# Binding a charged helical face of ribosomal protein bS20

This site on bacterial small ribosomal subunit protein bS20 poses a problem of charge. Its helices are crowded with arginines and lysines, beside a couple of leucines and an acidic loop. Charged side chains are comfortable in water, so an antibody that buries them must repay the lost solvation.

Target sequence: MANIKSQKKRIRQDEKKNLRNKDKKTALRTSIKAILNSESDVEKEQKDTVIKNLDRAYSNGIITKNYRDRNKSRISKL

Starting antibody Fv: VH: QITLKESGPTLVKPTQTLTLTCTVSGFSLTRYGVHWIRQPPGKALEWLGVISYDGSTDYNAAFMSRLTITKDNSKNQVVLTMNNMDPVDTATYYCARSLRGRNELNYWGQGTLVTVSS VL: DIQMTQSPSSLSASVGDRVTITCKASQDIEDEVAWYQQKPGKAPKLLIYDADFSHTGVPDRFSGSGYGTDFTFTISSLQPEDIATYFCQQGYSYPLTFGQGTKLEIK

This is the structural model for those sequences.
Amino acid sequence: MANIKSQKKRIRQDEKKNLRNKDKKTALRTSIKAILNSESDVEKEQKDTVIKNLDRAYSNGIITKNYRDRNKSRISKL
Amino acid sequence: QITLKESGPTLVKPTQTLTLTCTVSGFSLTRYGVHWIRQPPGKALEWLGVISYDGSTDYNAAFMSRLTITKDNSKNQVVLTMNNMDPVDTATYYCARSLRGRNELNYWGQGTLVTVSS
Amino acid sequence: DIQMTQSPSSLSASVGDRVTITCKASQDIEDEVAWYQQKPGKAPKLLIYDADFSHTGVPDRFSGSGYGTDFTFTISSLQPEDIATYFCQQGYSYPLTFGQGTKLEIK
């Protein structure tokens, strides 16, 4: 039987990982809304950066495929 | 300053065609879509349809057979045409602009009440 | 069509109270919900978009949360000028659909 300290450490590490993923998702959503809510022309570099971050977040399990695909489509129409 | 304003008749007889014009200012119809929404007195909002930046349209299936939305980008005008009006179509009609590339409606016209009555 | 079921239909609260209104979507709409305030005789005013982002100029006491099907709108400390009808709207797919509204009164 693994000792109680080892189990508690694992639980704390899981909680810390979940907080980091939530922060990454919030930062991504914020960057998407900033570019979509812009009244100005959006430069290709800005679009490419957000698209890259969407793909990276999907591959890291932070967002779903549908969320990524819908937001990539919106950004490409800018 | 972004504005939208609905204009057209306020009284329509049953079976007649309603034509409303939304005149926009402060943004380009080549970059933003414009939606039409109505609100019957004391009831919830009903989405009618949208004309997108590229001129493509999407209509609520409940109104699709009698609804047309067109625009003139150079005149800053979007036109709603609704055939075969009925007293149940009495409502305040709004045009609204979404956030760019989205469906949240951040700028609304003041609305115009259209009464359908004999 | 996606149904937006809003509750409660009416609510009476005191100045300073925390007010909570909910919307349930009939299917997963991710974060694609907006919240509006409508005063009598006026057009709706956008307060919250994408479930939890505040529109420009909206006071900090207004907030939203949720993902998937269950969404919450909160006024952290009710003010006298907040008397209005509040409603949600899904932006996920056409036709766009609205909740029936919550009439908020100050007692």

All structures and outcomes here are computed, and none has been checked by experiment. Numbering runs sequentially along each chain. Antibody residues are marked heavy or light, and unmarked residues belong to the target. Each trial is compared with the baseline, the best design so far, and its mutations carry forward only if it improves on that design.

At the start, light E30, D31, E32, D50 and D52 form salt bridges across the target's R29, K33, R70 and R74. Heavy R97 and R31 pair with the target's E39 and D41, respectively.

## The charged surfaces and their flanking loops

Trial 1 combines heavy R100→A, light D31→N and light F53→L, and is predicted to give a worse binder. In the baseline, heavy R100 hydrogen-bonds to the S40 backbone and rests on L78, light D31 pairs with R29, and light F53 covers R29, T30 and K33. The variant cannot be placed reliably, so lost charge pairing and packing are only a plausible explanation.

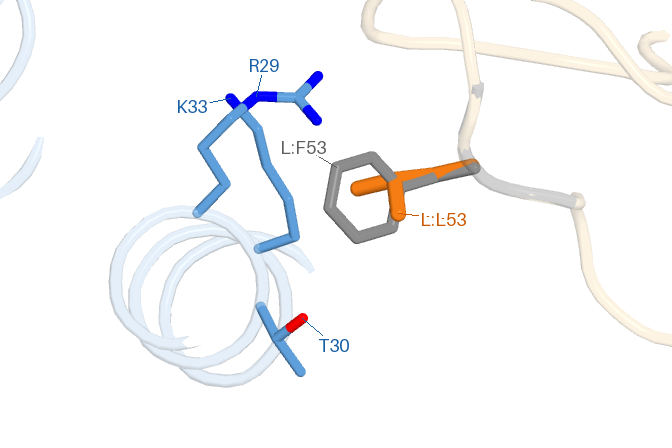
Light F53→L, laid onto the baseline pose near target R29, T30 and K33, with the old side chain gray, the new one orange and target residues blue. Here and below, any dashes link polar atoms that lie close in one sampled model; the text follows the consensus of the predictions, so the two can differ.

In trial 2, the variant with heavy Y32→F, heavy V34→I and light E30→D is predicted to bind about as well. Without its hydroxyl, heavy F32 loses the hydrogen bond to E39. The shorter light D30 still touches Y67 but gives up its hydrogen bonds and the R70 salt bridge. Heavy 34 stays out of contact, while heavy R31 gains a hydrogen bond to the S40 backbone, perhaps offsetting the losses.

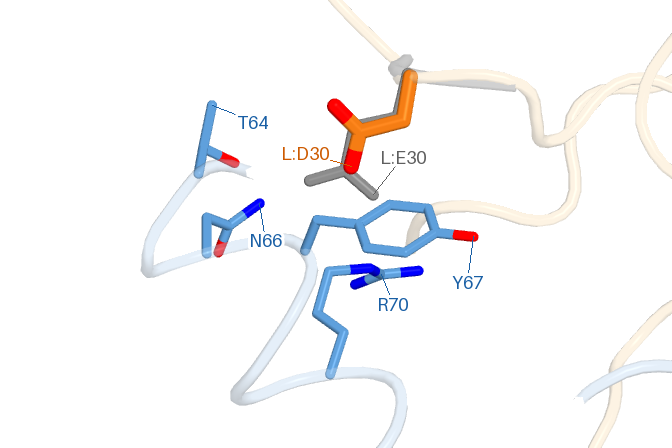
Light E30→D beside target N66, Y67 and R70.

Trial 3 makes heavy T57→K, L99→P and G101→H: predicted binding stays put. Heavy H101 lies against L36 and R74, where glycine only grazed R74, and heavy R102 gains a hydrogen bond to N37. However, heavy R97 releases E39 and heavy R100 leaves S40 and L78, which may cancel the gain. Heavy P99 brushes N37 as leucine did, and heavy 57 remains out of contact.

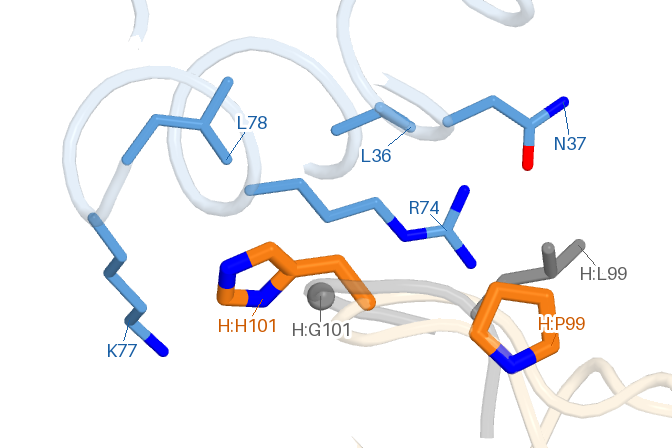
Heavy G101→H and L99→P near target L36, N37 and R74.

Carrying heavy R31→I, heavy Y53→D and light Y49→H, the modelled complex of trial 4 appears as stable as the baseline. Heavy 31 loses its D41 salt bridge, heavy 53 its faint touch on K77, and light 49 its packing against K33. Heavy R102 finds N37 as heavy R100 lets go of S40. The D41 pairing seems dispensable in this combination.

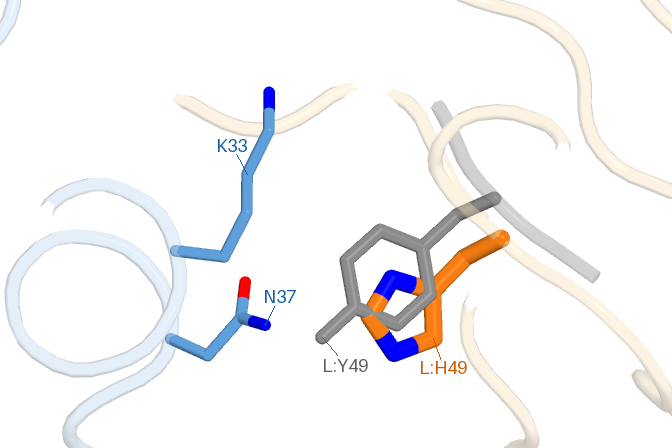
Light Y49→H with target K33 and N37.

## Around the tip of CDR-H3

Trial 5 is heavy G101→L alone, probably a better binder by prediction, and it becomes the baseline. Where glycine hardly reached R74, leucine packs against R74, K77 and L78, although light D31 loses some packing on R29. Arginine and lysine have long hydrocarbon stems, and leucine likely gains by covering these together with L78.

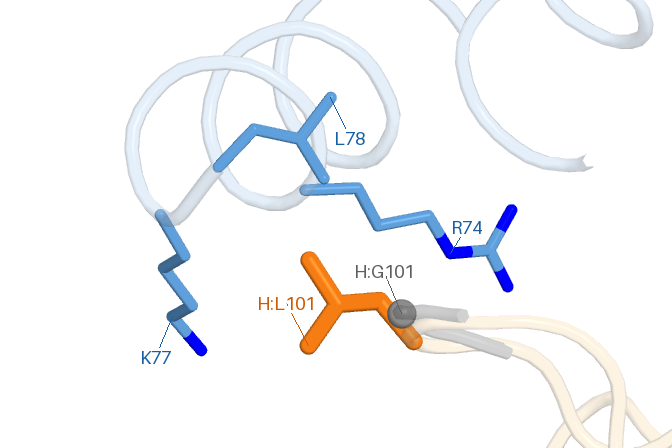
Heavy G101→L with target R74, K77 and L78.

In trial 6, the variant with heavy R31→T, heavy R102→E and light F53→G is predicted to bind far worse. Heavy R102 rests on L36 close to the like charges of K33 and R74, so an acid there looks reasonable. But the variant also removes the light F53 ring and heavy R31's hold on the acidic loop. No dependable pose emerges, and the charge reversal cannot be judged separately.

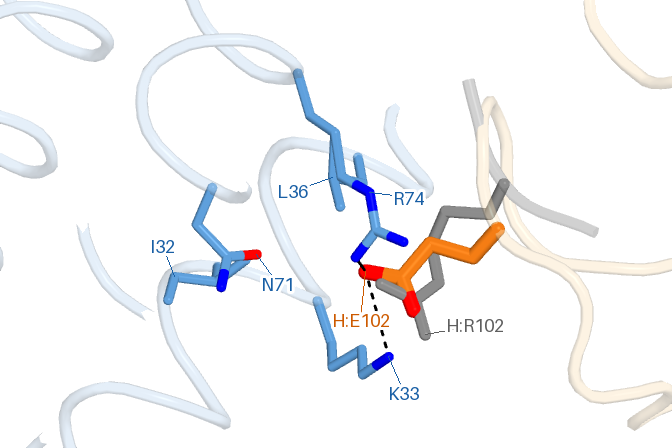
Heavy R102→E near target K33, L36 and R74.

Trial 7 makes heavy G33→A, T57→K and L99→Y: predicted binding goes up, and all three enter the baseline. Heavy Y99 packs against N37, which leucine only skimmed, while the other two make no lasting contact. Heavy R102 gains a hydrogen bond to N37 and light D31 a salt bridge to K33, as heavy R97, heavy R100 and light Y49 each give up a contact. The tyrosine may help, but its share is not isolated.

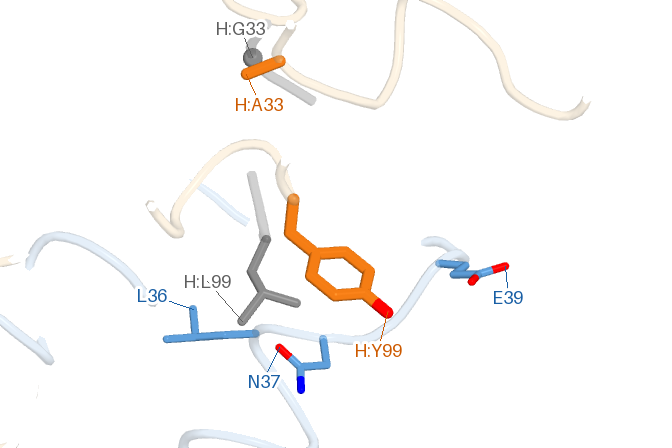
Heavy L99→Y and G33→A, with target L36, N37 and E39.

## The acidic loop and the adjoining helix

With heavy Y32→F, heavy S52→D and light L96→P, the modelled complex of trial 8 appears as stable as the baseline. Either ring at heavy 32 lies against E39, and the other two positions stay off the target. New hydrogen bonds from heavy Y53 and R100 to the target backbone may balance the loss of heavy L101's packing on L36 and L78 and heavy R102's bond to N37.

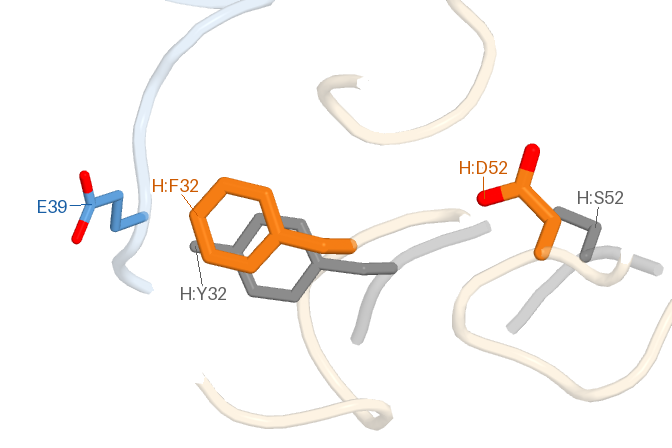
Heavy Y32→F and S52→D, with target E39.

Trial 9 combines heavy Y32→R, heavy Y99→N and light D52→E, and is predicted to give a far worse binder. Locally it looks attractive: heavy R32 forms a salt bridge with E39, heavy N99 hydrogen-bonds to N37, and light E52 keeps the R29 pairing. Yet aromatic packing disappears, as do polar links elsewhere to N37, N66 and K33. Perhaps the new polar contacts do not repay their desolvation.

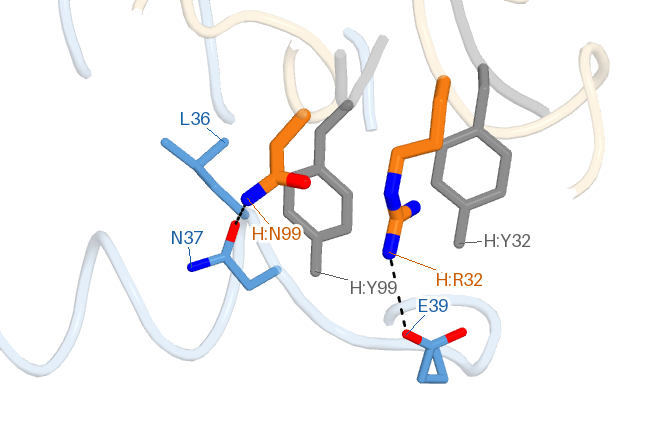
Heavy Y99→N and Y32→R near target N37 and E39.

## Both sides of K33 and R74

In trial 10, the variant with heavy Y99→L, R100→K and R102→Y is predicted to bind far worse. Heavy L99 and K100 keep their packing on the target's N37 and L78. Heavy Y102 removes the charge repulsion, trades a hydrogen bond to N37 for one to K33, and packs against K33, L36 and R74. Heavy L101 slips off L36, but the contacts hardly explain so large a drop.

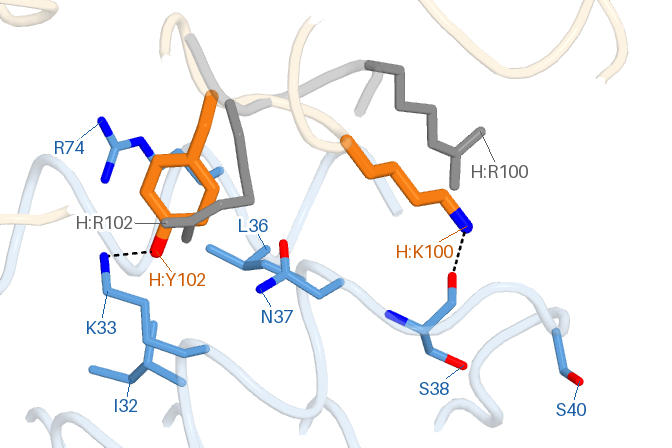
Heavy R102→Y and R100→K near target K33, L36, S40 and R74.

Trial 11 makes light E30→D, D52→G and F53→Y: predicted binding falls sharply, leaving no trustworthy pose. The mutations shorten the acid facing R70, delete an acid paired with R29, and add a hydroxyl to the ring over R29, T30 and K33. Light E30→D was tolerated in trial 2, so suspicion leans toward the other two.

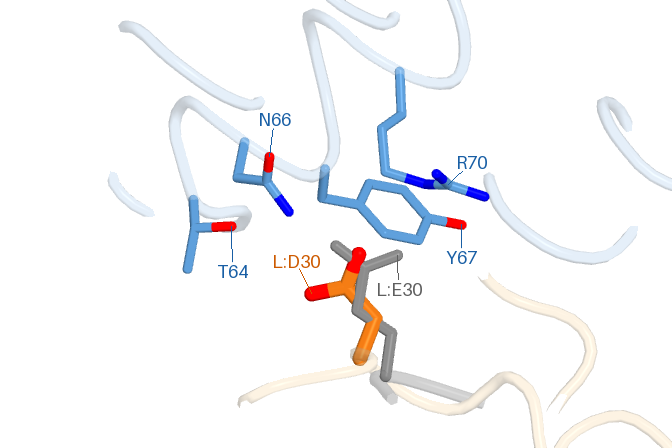
Light E30→D with target T64, N66, Y67 and R70.

Carrying only heavy R102→S, the modelled complex of trial 12 appears as stable as the baseline. Serine gives up L36 and N37 but escapes the repulsion and hydrogen-bonds to K33, whose salt bridge with light D31 shifts to heavy E104. The arginine is thus replaceable, possibly because its contacts roughly balance the cost of its charge.

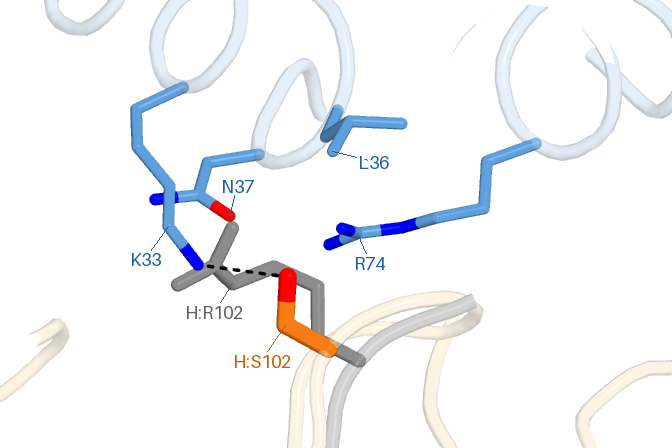
Heavy R102→S among target K33, L36, N37 and R74.

Trial 13 combines heavy Y99→L, heavy L101→R and light E32→D, and is predicted to give a far worse binder. With no reliable pose, the reasons are inferred. Arginine brings positive charge to where leucine lay against R74 and K77, and the shorter light D32 may not reach R70 and R74. The tyrosine over N37 is gone too.

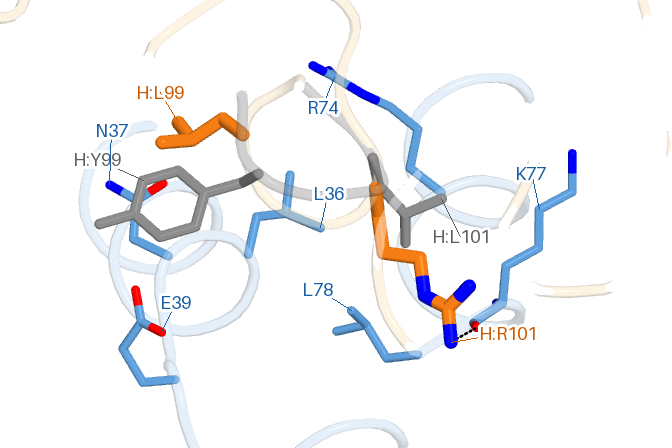
Heavy L101→R and Y99→L near target N37, R74, K77 and L78.

In trial 14, the variant with light Y49→N, D50→Y and Y92→R is predicted to bind far worse. In the baseline, light Y49 hydrogen-bonds to N37, light D50 pairs with K33, and light Y92 engages N66 and R70. The variant's placement is uncertain, but removing an acid and adding a base probably suits this positive face poorly.

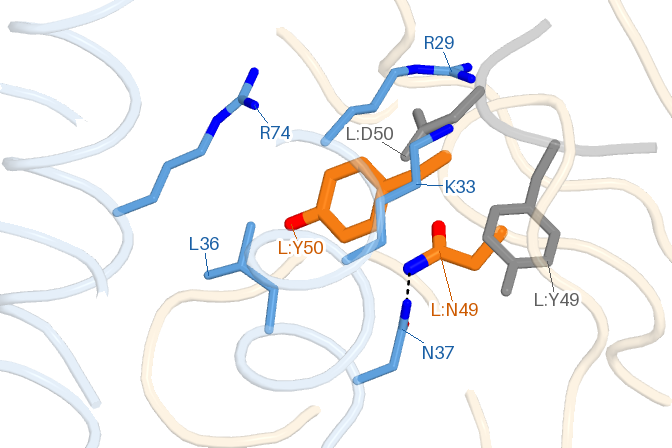
Light D50→Y and Y49→N near target R29, K33 and N37.

## The rim near N37 and E39

Trial 15 makes heavy Y32→F, heavy E104→Q and light L96→P: predicted binding goes up, and the baseline takes all three. Heavy F32 stays against E39, heavy 104 loses a faint touch on N37, and light 96 remains out of contact. Heavy Y99 now reaches E39, and heavy R100 trades L78 for the S40 backbone. Heavy F32 and light P96 also appeared in the neutral trial 8, which hints at heavy Q104, though that trial carried heavy D52 as well. The contacts give no clear explanation.

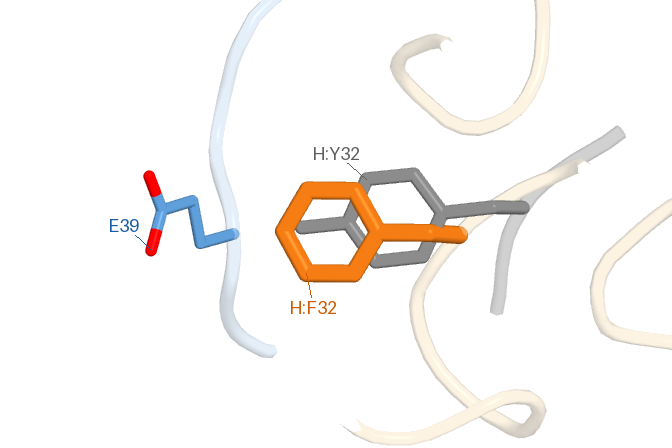
Heavy Y32→F beside target E39.

With heavy S56→D, heavy Y99→P and light Y94→L, the modelled complex of trial 16 appears more stable than the baseline and replaces it. Proline only brushes L36 and N37, giving up tyrosine's packing on N37 and E39, and the other two positions make no lasting contact. Nearby, heavy R97 regains E39, heavy R100 returns to L78, and heavy Q104 hydrogen-bonds to N37. Proline may shape the loop favorably here, but it accompanied the loss of those E39 and L78 contacts in trial 3, so any benefit seems to depend on context.

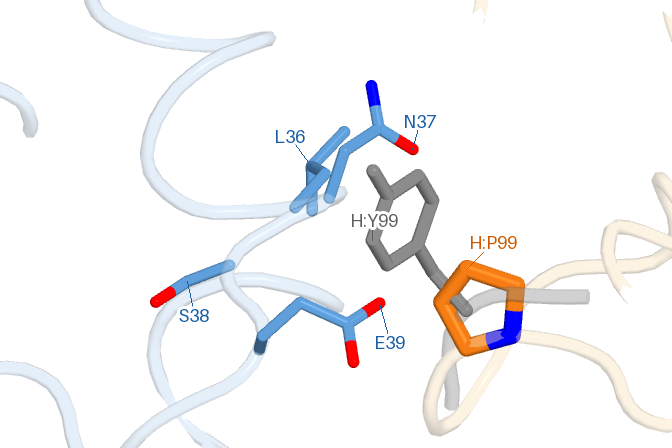
Heavy Y99→P near target L36, N37 and E39.

## The whole interface

The best design is that of trial 16. It carries heavy Y32→F, G33→A, S56→D, T57→K, L99→P, G101→L and E104→Q, with light Y94→L and L96→P. It is predicted to bind far better than the start, with moderate confidence in the modelled interface.

Final sequence: VH: QITLKESGPTLVKPTQTLTLTCTVSGFSLTRFAVHWIRQPPGKALEWLGVISYDGDKDYNAAFMSRLTITKDNSKNQVVLTMNNMDPVDTATYYCARSPRLRNQLNYWGQGTLVTVSS VL: DIQMTQSPSSLSASVGDRVTITCKASQDIEDEVAWYQQKPGKAPKLLIYDADFSHTGVPDRFSGSGYGTDFTFTISSLQPEDIATYFCQQGYSLPPTFGQGTKLEIK

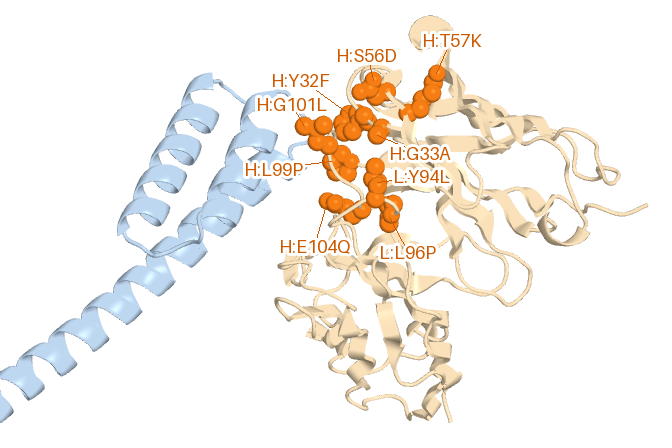
The final complex, with the target pale blue, the antibody pale orange and side chains that differ from the start as orange spheres.

The predictions favor an acidic light chain facing the basic helices, with light D31, D50 and D52 serving the target's R29 and K33, and light E32 spanning R70 and R74. Aromatic light F53 and Y92 cover the same surface. Every variant altering light F53 fares worse, though always alongside other mutations. The clearest single preference is leucine at heavy 101, against K77 and L78.

At the rim, the best design meets E39 with a base at heavy 97 and a ring at heavy 32, and N37 with an amide at heavy 104. Heavy 31 and light 30 appear more forgiving, heavy 102 accepts serine, and heavy 99 suits tyrosine or proline depending on its neighbors. The predictions disfavor combinations that strip the central light-chain acids, add positive charge near R70, R74 and K77, or exchange aromatic packing for polar contacts at the rim.